The target is a SAM-dependent DNA methyltransferase from Pseudomonadota, taken here as this sequence: MSQSELSNLIWSVADLLRGDYRQSEYGRVILAFTVLRRLDCVLAPTKSAVLEVKDKMAAQDLNPDAFMRRASGTSFYNGSTLDLGRIIGDQDNIGSNLLAYIDAFSPEVRDICLRYFSSP

Our starting minibinder is: SDEFDEIYRPSAELDREALAEPGVDPSKVYVNVLRDLLAGLKNGKVFLSVMGTLTPEGRDRIDAAIARLERMLAAQ

Every structure and outcome we discuss comes from computation, and none has been measured.

We begin with Gly44→Val/Val50→Asn, in the binder's second helix. Gly44 grazes the target's Ile30 and Phe33, while Val50 rests on its Gln91 and Ile94. One would expect this design to bind far more weakly than its parent, the starting sequence. No reliable pose emerges. Valine may crowd the helix, or asparagine may weaken a nonpolar contact, and we keep neither.

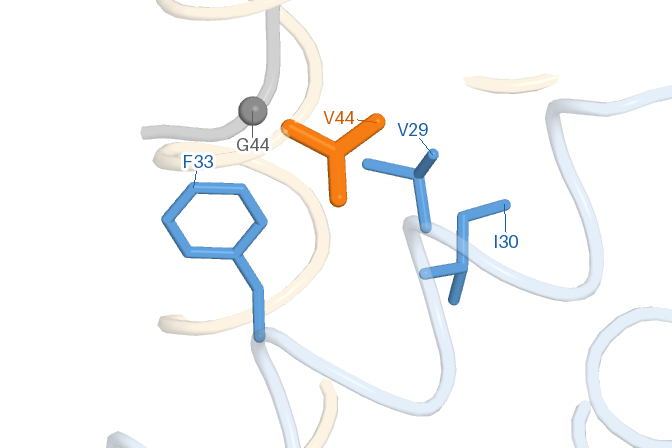
Gly44→Val, with the old residue gray, the new one orange, and target Val29, Ile30 and Phe33 blue. Only one of the repeated predictions is pictured each time, with dashes for its possible hydrogen bonds; some don't hold up in repeat predictions, and the text doesn't count them.

Ala12→Val/Glu57→Met changes residues in the first and third helices, neither in steady contact with the target. The model suggests that affinity falls, so the parent stays. Val12 reaches target Trp11, while Met57 finds no lasting partner. These contacts don't explain the decline.

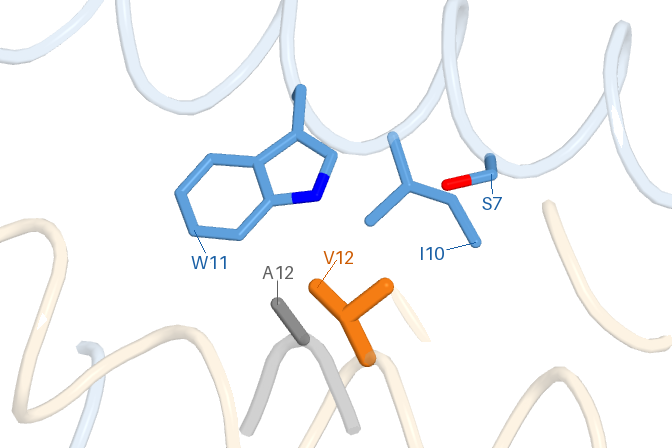
Ala12→Val beside target Ser7, Ile10 and Trp11.

Leu37→Ala/Asn43→Ala trims the second helix, where Leu37 meets target Thr34 and Asn43 meets target Phe33 and Ile88. Applied to the parent, the pair is predicted to favor binding, and this design becomes the new parent. Ala37 now touches target Leu17, Ala43 touches target Leu84 and Ile88, and binder Tyr8 gains a hydrogen bond to the target's backbone. Smaller side chains may let the binder settle closer, though we can't credit either mutation alone.

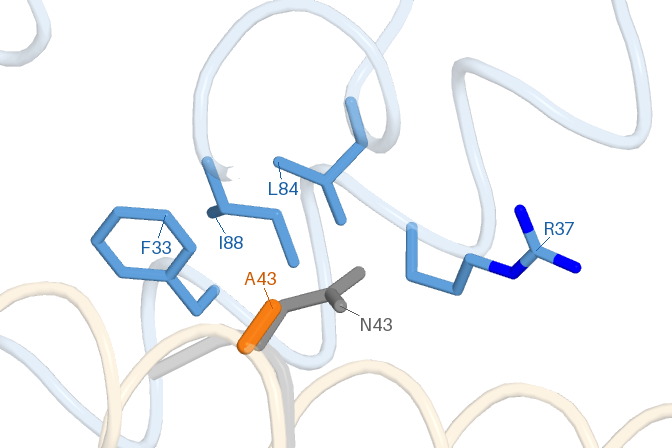
Asn43→Ala among target Phe33, Arg37, Leu84 and Ile88.

Next comes Tyr8→Phe/Thr53→Phe. On the first helix, Tyr8 lies against target Ile10, Trp11, Ala14 and Val35, hydrogen-bonding to the Ile10 backbone. In a loop, Thr53 bonds through its own backbone to target Tyr26. For the modelled complex, this change sharply reduces affinity. The loop's bond survives, but Phe8 has no hydroxyl and loses its hold on Ile10, a plausible part of the cost.

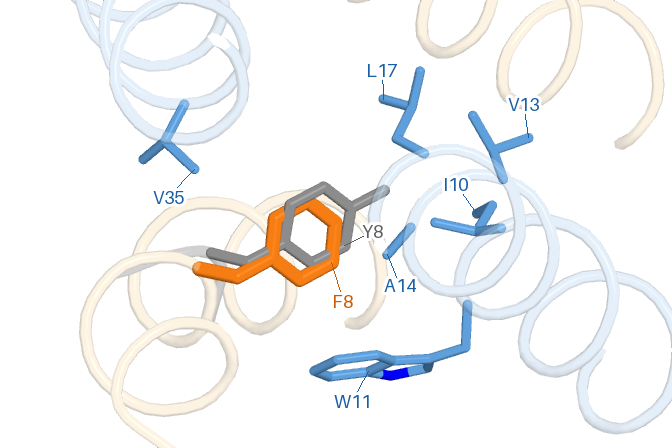
Tyr8→Phe with target Ile10, Trp11, Ala14 and Val35.

In Ala37→Val/Leu54→Tyr, the alanine starts against target Leu17, and the loop leucine brushes target Tyr26. By the model's reckoning, this is a much weaker binder than the parent. Tyr54 remains peripheral, Val37 only skims target Ile10, Val13 and Thr34, and binder Tyr8 loses its hydrogen bond. Perhaps branched valine props the surfaces apart.

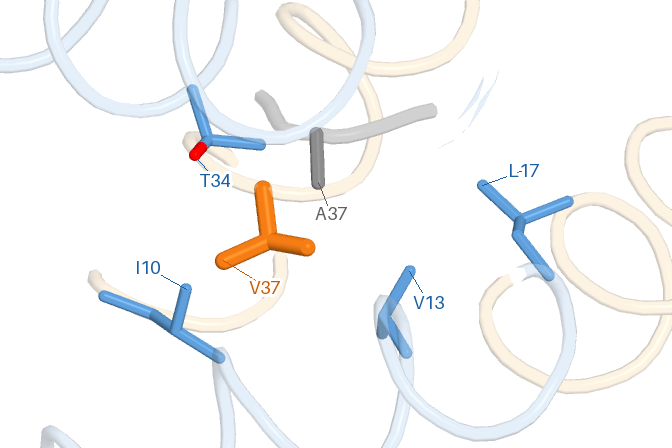
Ala37→Val near target Ile10, Val13, Leu17 and Thr34.

Ala37→Leu/Gly40→Met replaces that same alanine and a glycine one turn along, which lightly touches target Phe33, Thr34 and Arg37. The substitutions greatly reduce predicted affinity. The binder can't be placed with confidence, so we can only suspect that this face of the helix lacks room for both longer side chains.

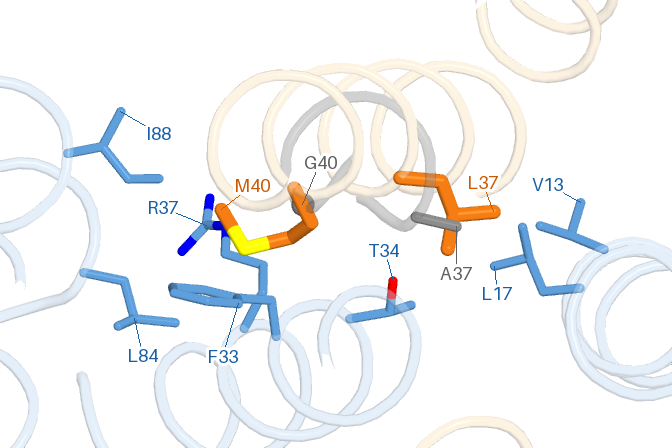
Ala37→Leu/Gly40→Met with target Leu17, Phe33, Thr34 and Arg37.

Now consider Asp5→Gln/Arg68→Asp. Asp5, on the first helix, contacts target Trp11 and forms a salt bridge with target Arg18; Arg68, on the third, just reaches target Leu16. We would expect far weaker binding than the parent's. Gln5 loses the bridge and scarcely meets Trp11, while Asp68 stays marginal. The missing charge pair is a likely cause, though the charge reversal may contribute.

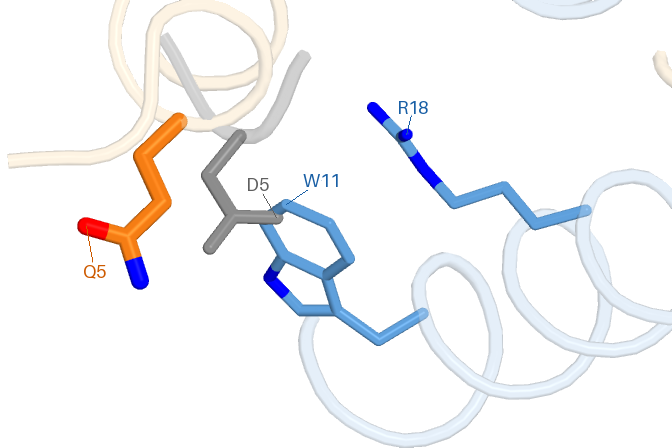
Asp5→Gln beside target Trp11 and Arg18.

Phe4→Met replaces a first-helix ring nestled among the target's Ala14, Leu17, Arg18, Leu31 and Val35. The model puts affinity far lower than before. Methionine retains only Arg18 and Leu31 from that group, although its backbone bonds to target Tyr116. A slim, flexible chain apparently can't fill the space as a broad ring does.

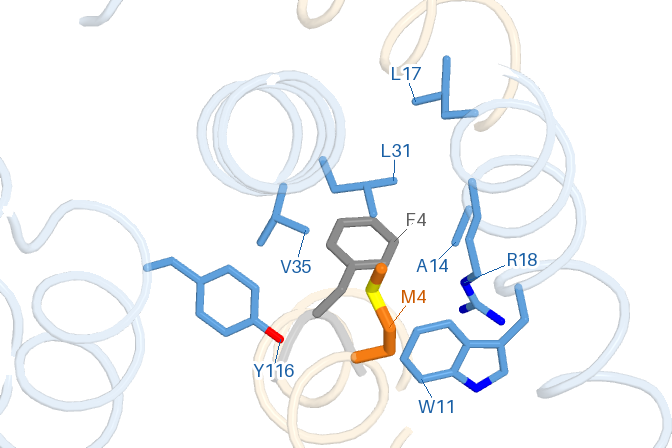
Phe4→Met among target Ala14, Leu17, Arg18, Leu31, Val35 and Tyr116.

With Arg9→Met/Phe47→Tyr, we change a first-helix arginine lying on target Trp11 and a second-helix ring surrounded by target Val29, Phe33, Ile94 and Leu98. In the prediction, the pair strongly disfavors binding. Both replacements keep those partners, though binder Leu19 and Ala37 lose contacts. Burying a hydroxyl in a greasy pocket could be costly, but we can't separate that from losing the arginine.

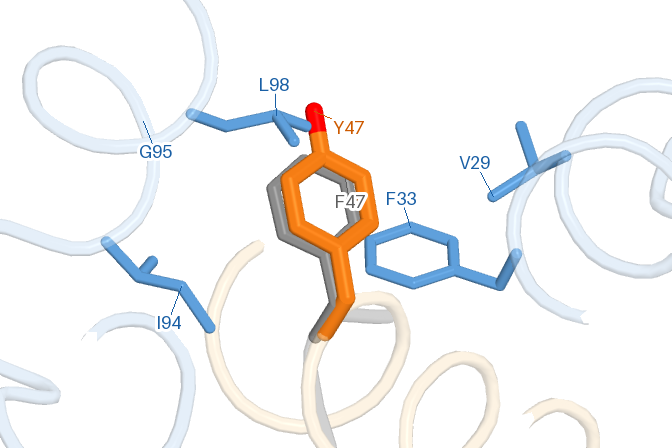
Phe47→Tyr with target Val29, Phe33, Ile94 and Leu98.

Val50→Lys puts a charge where valine touches target Gln91 and Ile94. For the computed complex, this is roughly affinity-neutral, and the parent stands. Lysine keeps Gln91, gives up Ile94 and forms a salt bridge with target Asp92. The charge pair may simply repay the lost nonpolar contact.

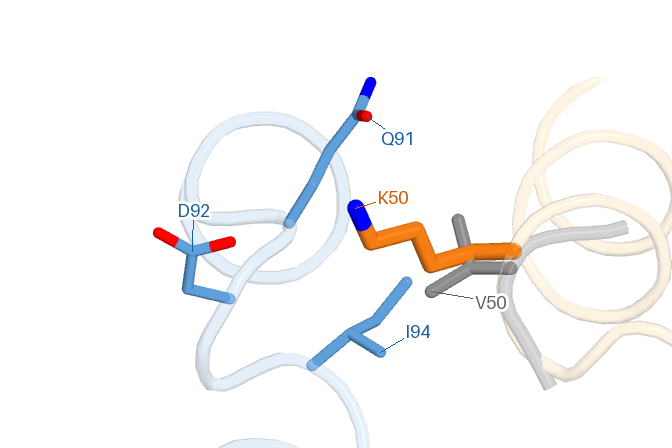
Val50→Lys beside target Gln91, Asp92 and Ile94.

Val33→Met/Ala37→Leu alters adjacent turns of the second helix, where Val33 contacts target Val13 and Arg38, and Ala37 contacts target Leu17. The model rates this a weaker binder than the parent. The pose shifts, with Met33 on target Met1 and Leu6, and Leu37 on target Leu9, Val13 and Thr34. Binder Phe4 and Asp5 lose contacts, suggesting that bulk here unseats the first helix.

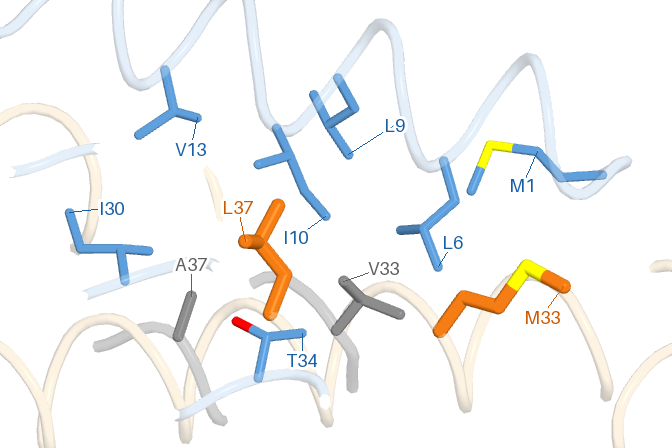
Val33→Met/Ala37→Leu with target Met1, Leu6, Leu9, Val13 and Thr34.

Ile7→Asp takes us to the first helix, where isoleucine sits against target Val35, Ile112, Cys113 and Tyr116. The substitution cuts predicted affinity steeply, leaving no dependable pose. A carboxylate would probably have to shed water in this largely nonpolar pocket with little in return.

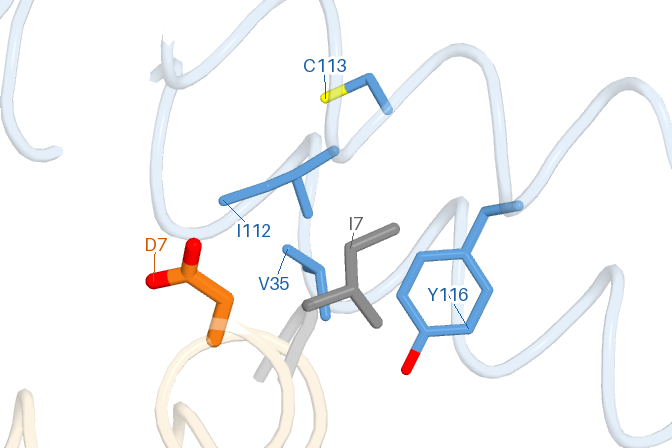
Ile7→Asp among target Val35, Ile112, Cys113 and Tyr116.

Phe4→Ala/Asp36→Gly changes the ring beside target Leu31 and Val35, plus a second-helix aspartate that touches target Arg37 and Cys41 and pairs with target Arg38. One would expect this design to hold the target much less tightly. Ala4 keeps only target Arg18, and Gly36 hardly reaches Arg37. Lost packing, a lost salt bridge and a floppier helix could all contribute.

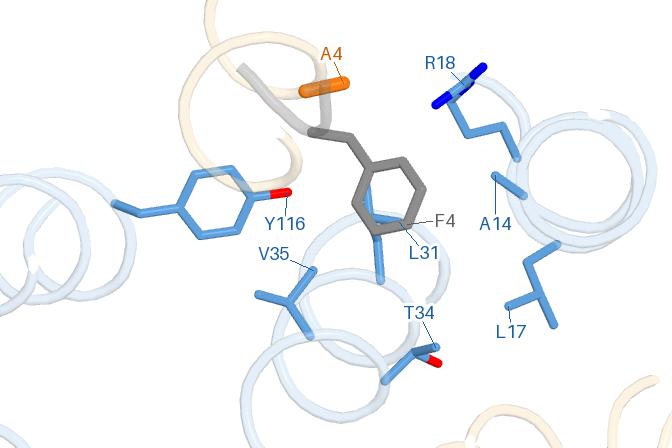
Phe4→Ala with target Ala14, Leu17, Arg18, Leu31 and Val35.

In Pro10→Leu/Thr55→Asn, the first-helix proline rests on target Phe76 and Val109, and the loop threonine grazes target Tyr26. The model suggests lower affinity than before. Leu10 contacts target Val35, Val109 and Ile112, and Asn55 hydrogen-bonds to Tyr26, but the binder shifts and its Phe4 loses several partners. That disruption may outweigh the local gains.

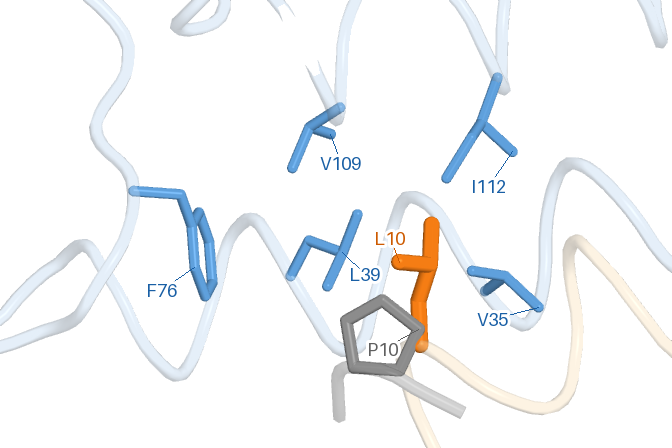
Pro10→Leu near target Val35, Phe76, Val109 and Ile112.

Ile7→Leu moves a branch in the side chain facing target Val35, Ile112, Cys113 and Tyr116. Applied to the parent, it is predicted to favor binding, and we carry it forward. Leucine keeps all those neighbors and adds target Ala32. Unlike aspartate, it preserves the nonpolar chemistry, and its shape seems to fit the pocket more fully.

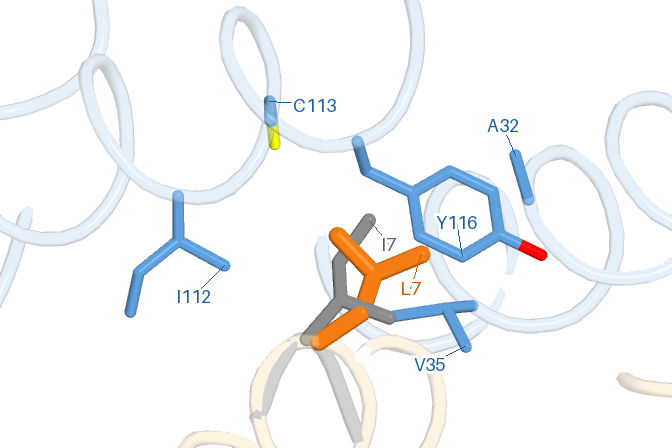
Ile7→Leu among target Ala32, Val35, Ile112, Cys113 and Tyr116.

Tyr8→Ile/Arg61→Trp replaces the tyrosine bonded to target Ile10 and a third-helix arginine brushing target Tyr21, Gln23 and Ser24. For the modelled complex, this is a strongly affinity-reducing change. Trp61 finds target Leu17 and Gly27. Ile8 still touches target Ile10, Trp11 and Val35, but, like phenylalanine earlier, can't supply the hydrogen bond. That shared loss is suggestive, although both designs carry a second mutation.

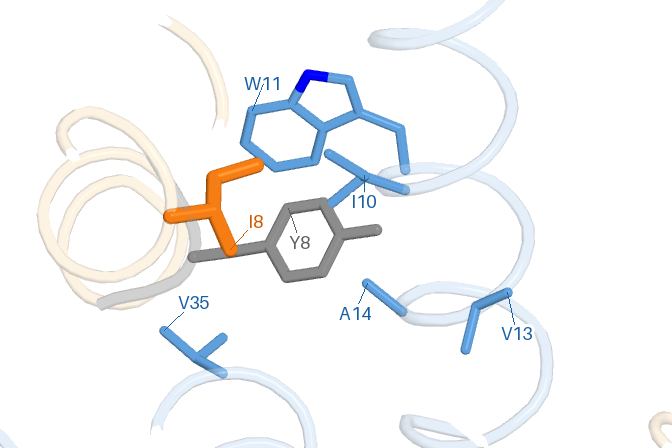
Tyr8→Ile with target Ile10, Trp11, Ala14 and Val35.

Now take Glu3→Ala/Ala43→Asn. On the first helix, Glu3 forms a salt bridge with the target's Arg28, touches its Tyr116 and hydrogen-bonds to its Ser119; Ala43 lies against target Leu84 and Ile88. By the model's reckoning, this is a stronger binder than the parent, and we keep both mutations. Ala3 retains only Tyr116, while the restored Asn43 contacts target Phe33 and Ile88 and hydrogen-bonds to target Arg37. That bond, along with new third-helix contacts to target Tyr21, may outweigh the losses, but neither mutation is tested alone.

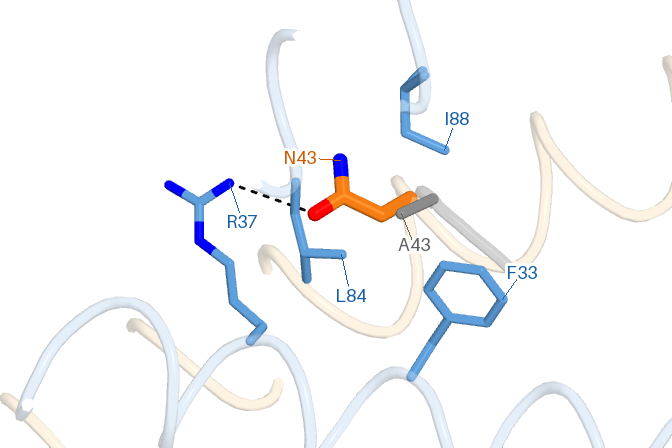
Ala43→Asn among target Phe33, Arg37, Leu84 and Ile88.

That design is our best overall, differing from the start by Glu3→Ala/Ile7→Leu/Leu37→Ala, with a confidently modelled interface and far better predicted binding. Its sequence is: SDAFDELYRPSAELDREALAEPGVDPSKVYVNVLRDALAGLKNGKVFLSVMGTLTPEGRDRIDAAIARLERMLAAQ

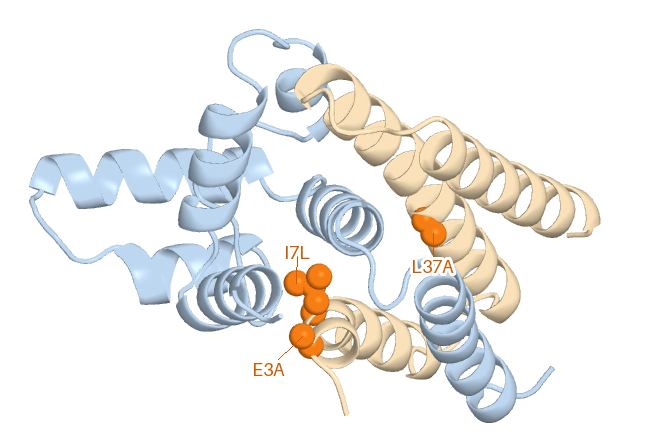
The final complex, with the target pale blue, the binder pale orange, and side chains that differ from the start as orange spheres.

So what does this target want? On the binder's first helix, the predictions favor an aromatic Phe4 against target Leu31 and Val35, and a nonpolar Leu7 reaching target Ala32. Single mutations support both. Paired mutations suggest, less directly, keeping binder Tyr8 for its bond to the target backbone, Pro10 against target Phe76, and Asp5 and Asp36 opposite target Arg18 and Arg38.

Along the second helix, the predictions lean toward small residues at 37, 40 and 44, and phenylalanine at 47 for the pocket around target Phe33 and Ile94. Binder position 43 accommodates a hydrogen-bonding asparagine, and position 50 accepts valine or lysine. They argue against burying a charge at 7, removing the ring at 4, or adding bulk where the second helix runs close to the target, even when that bulk brings new contacts.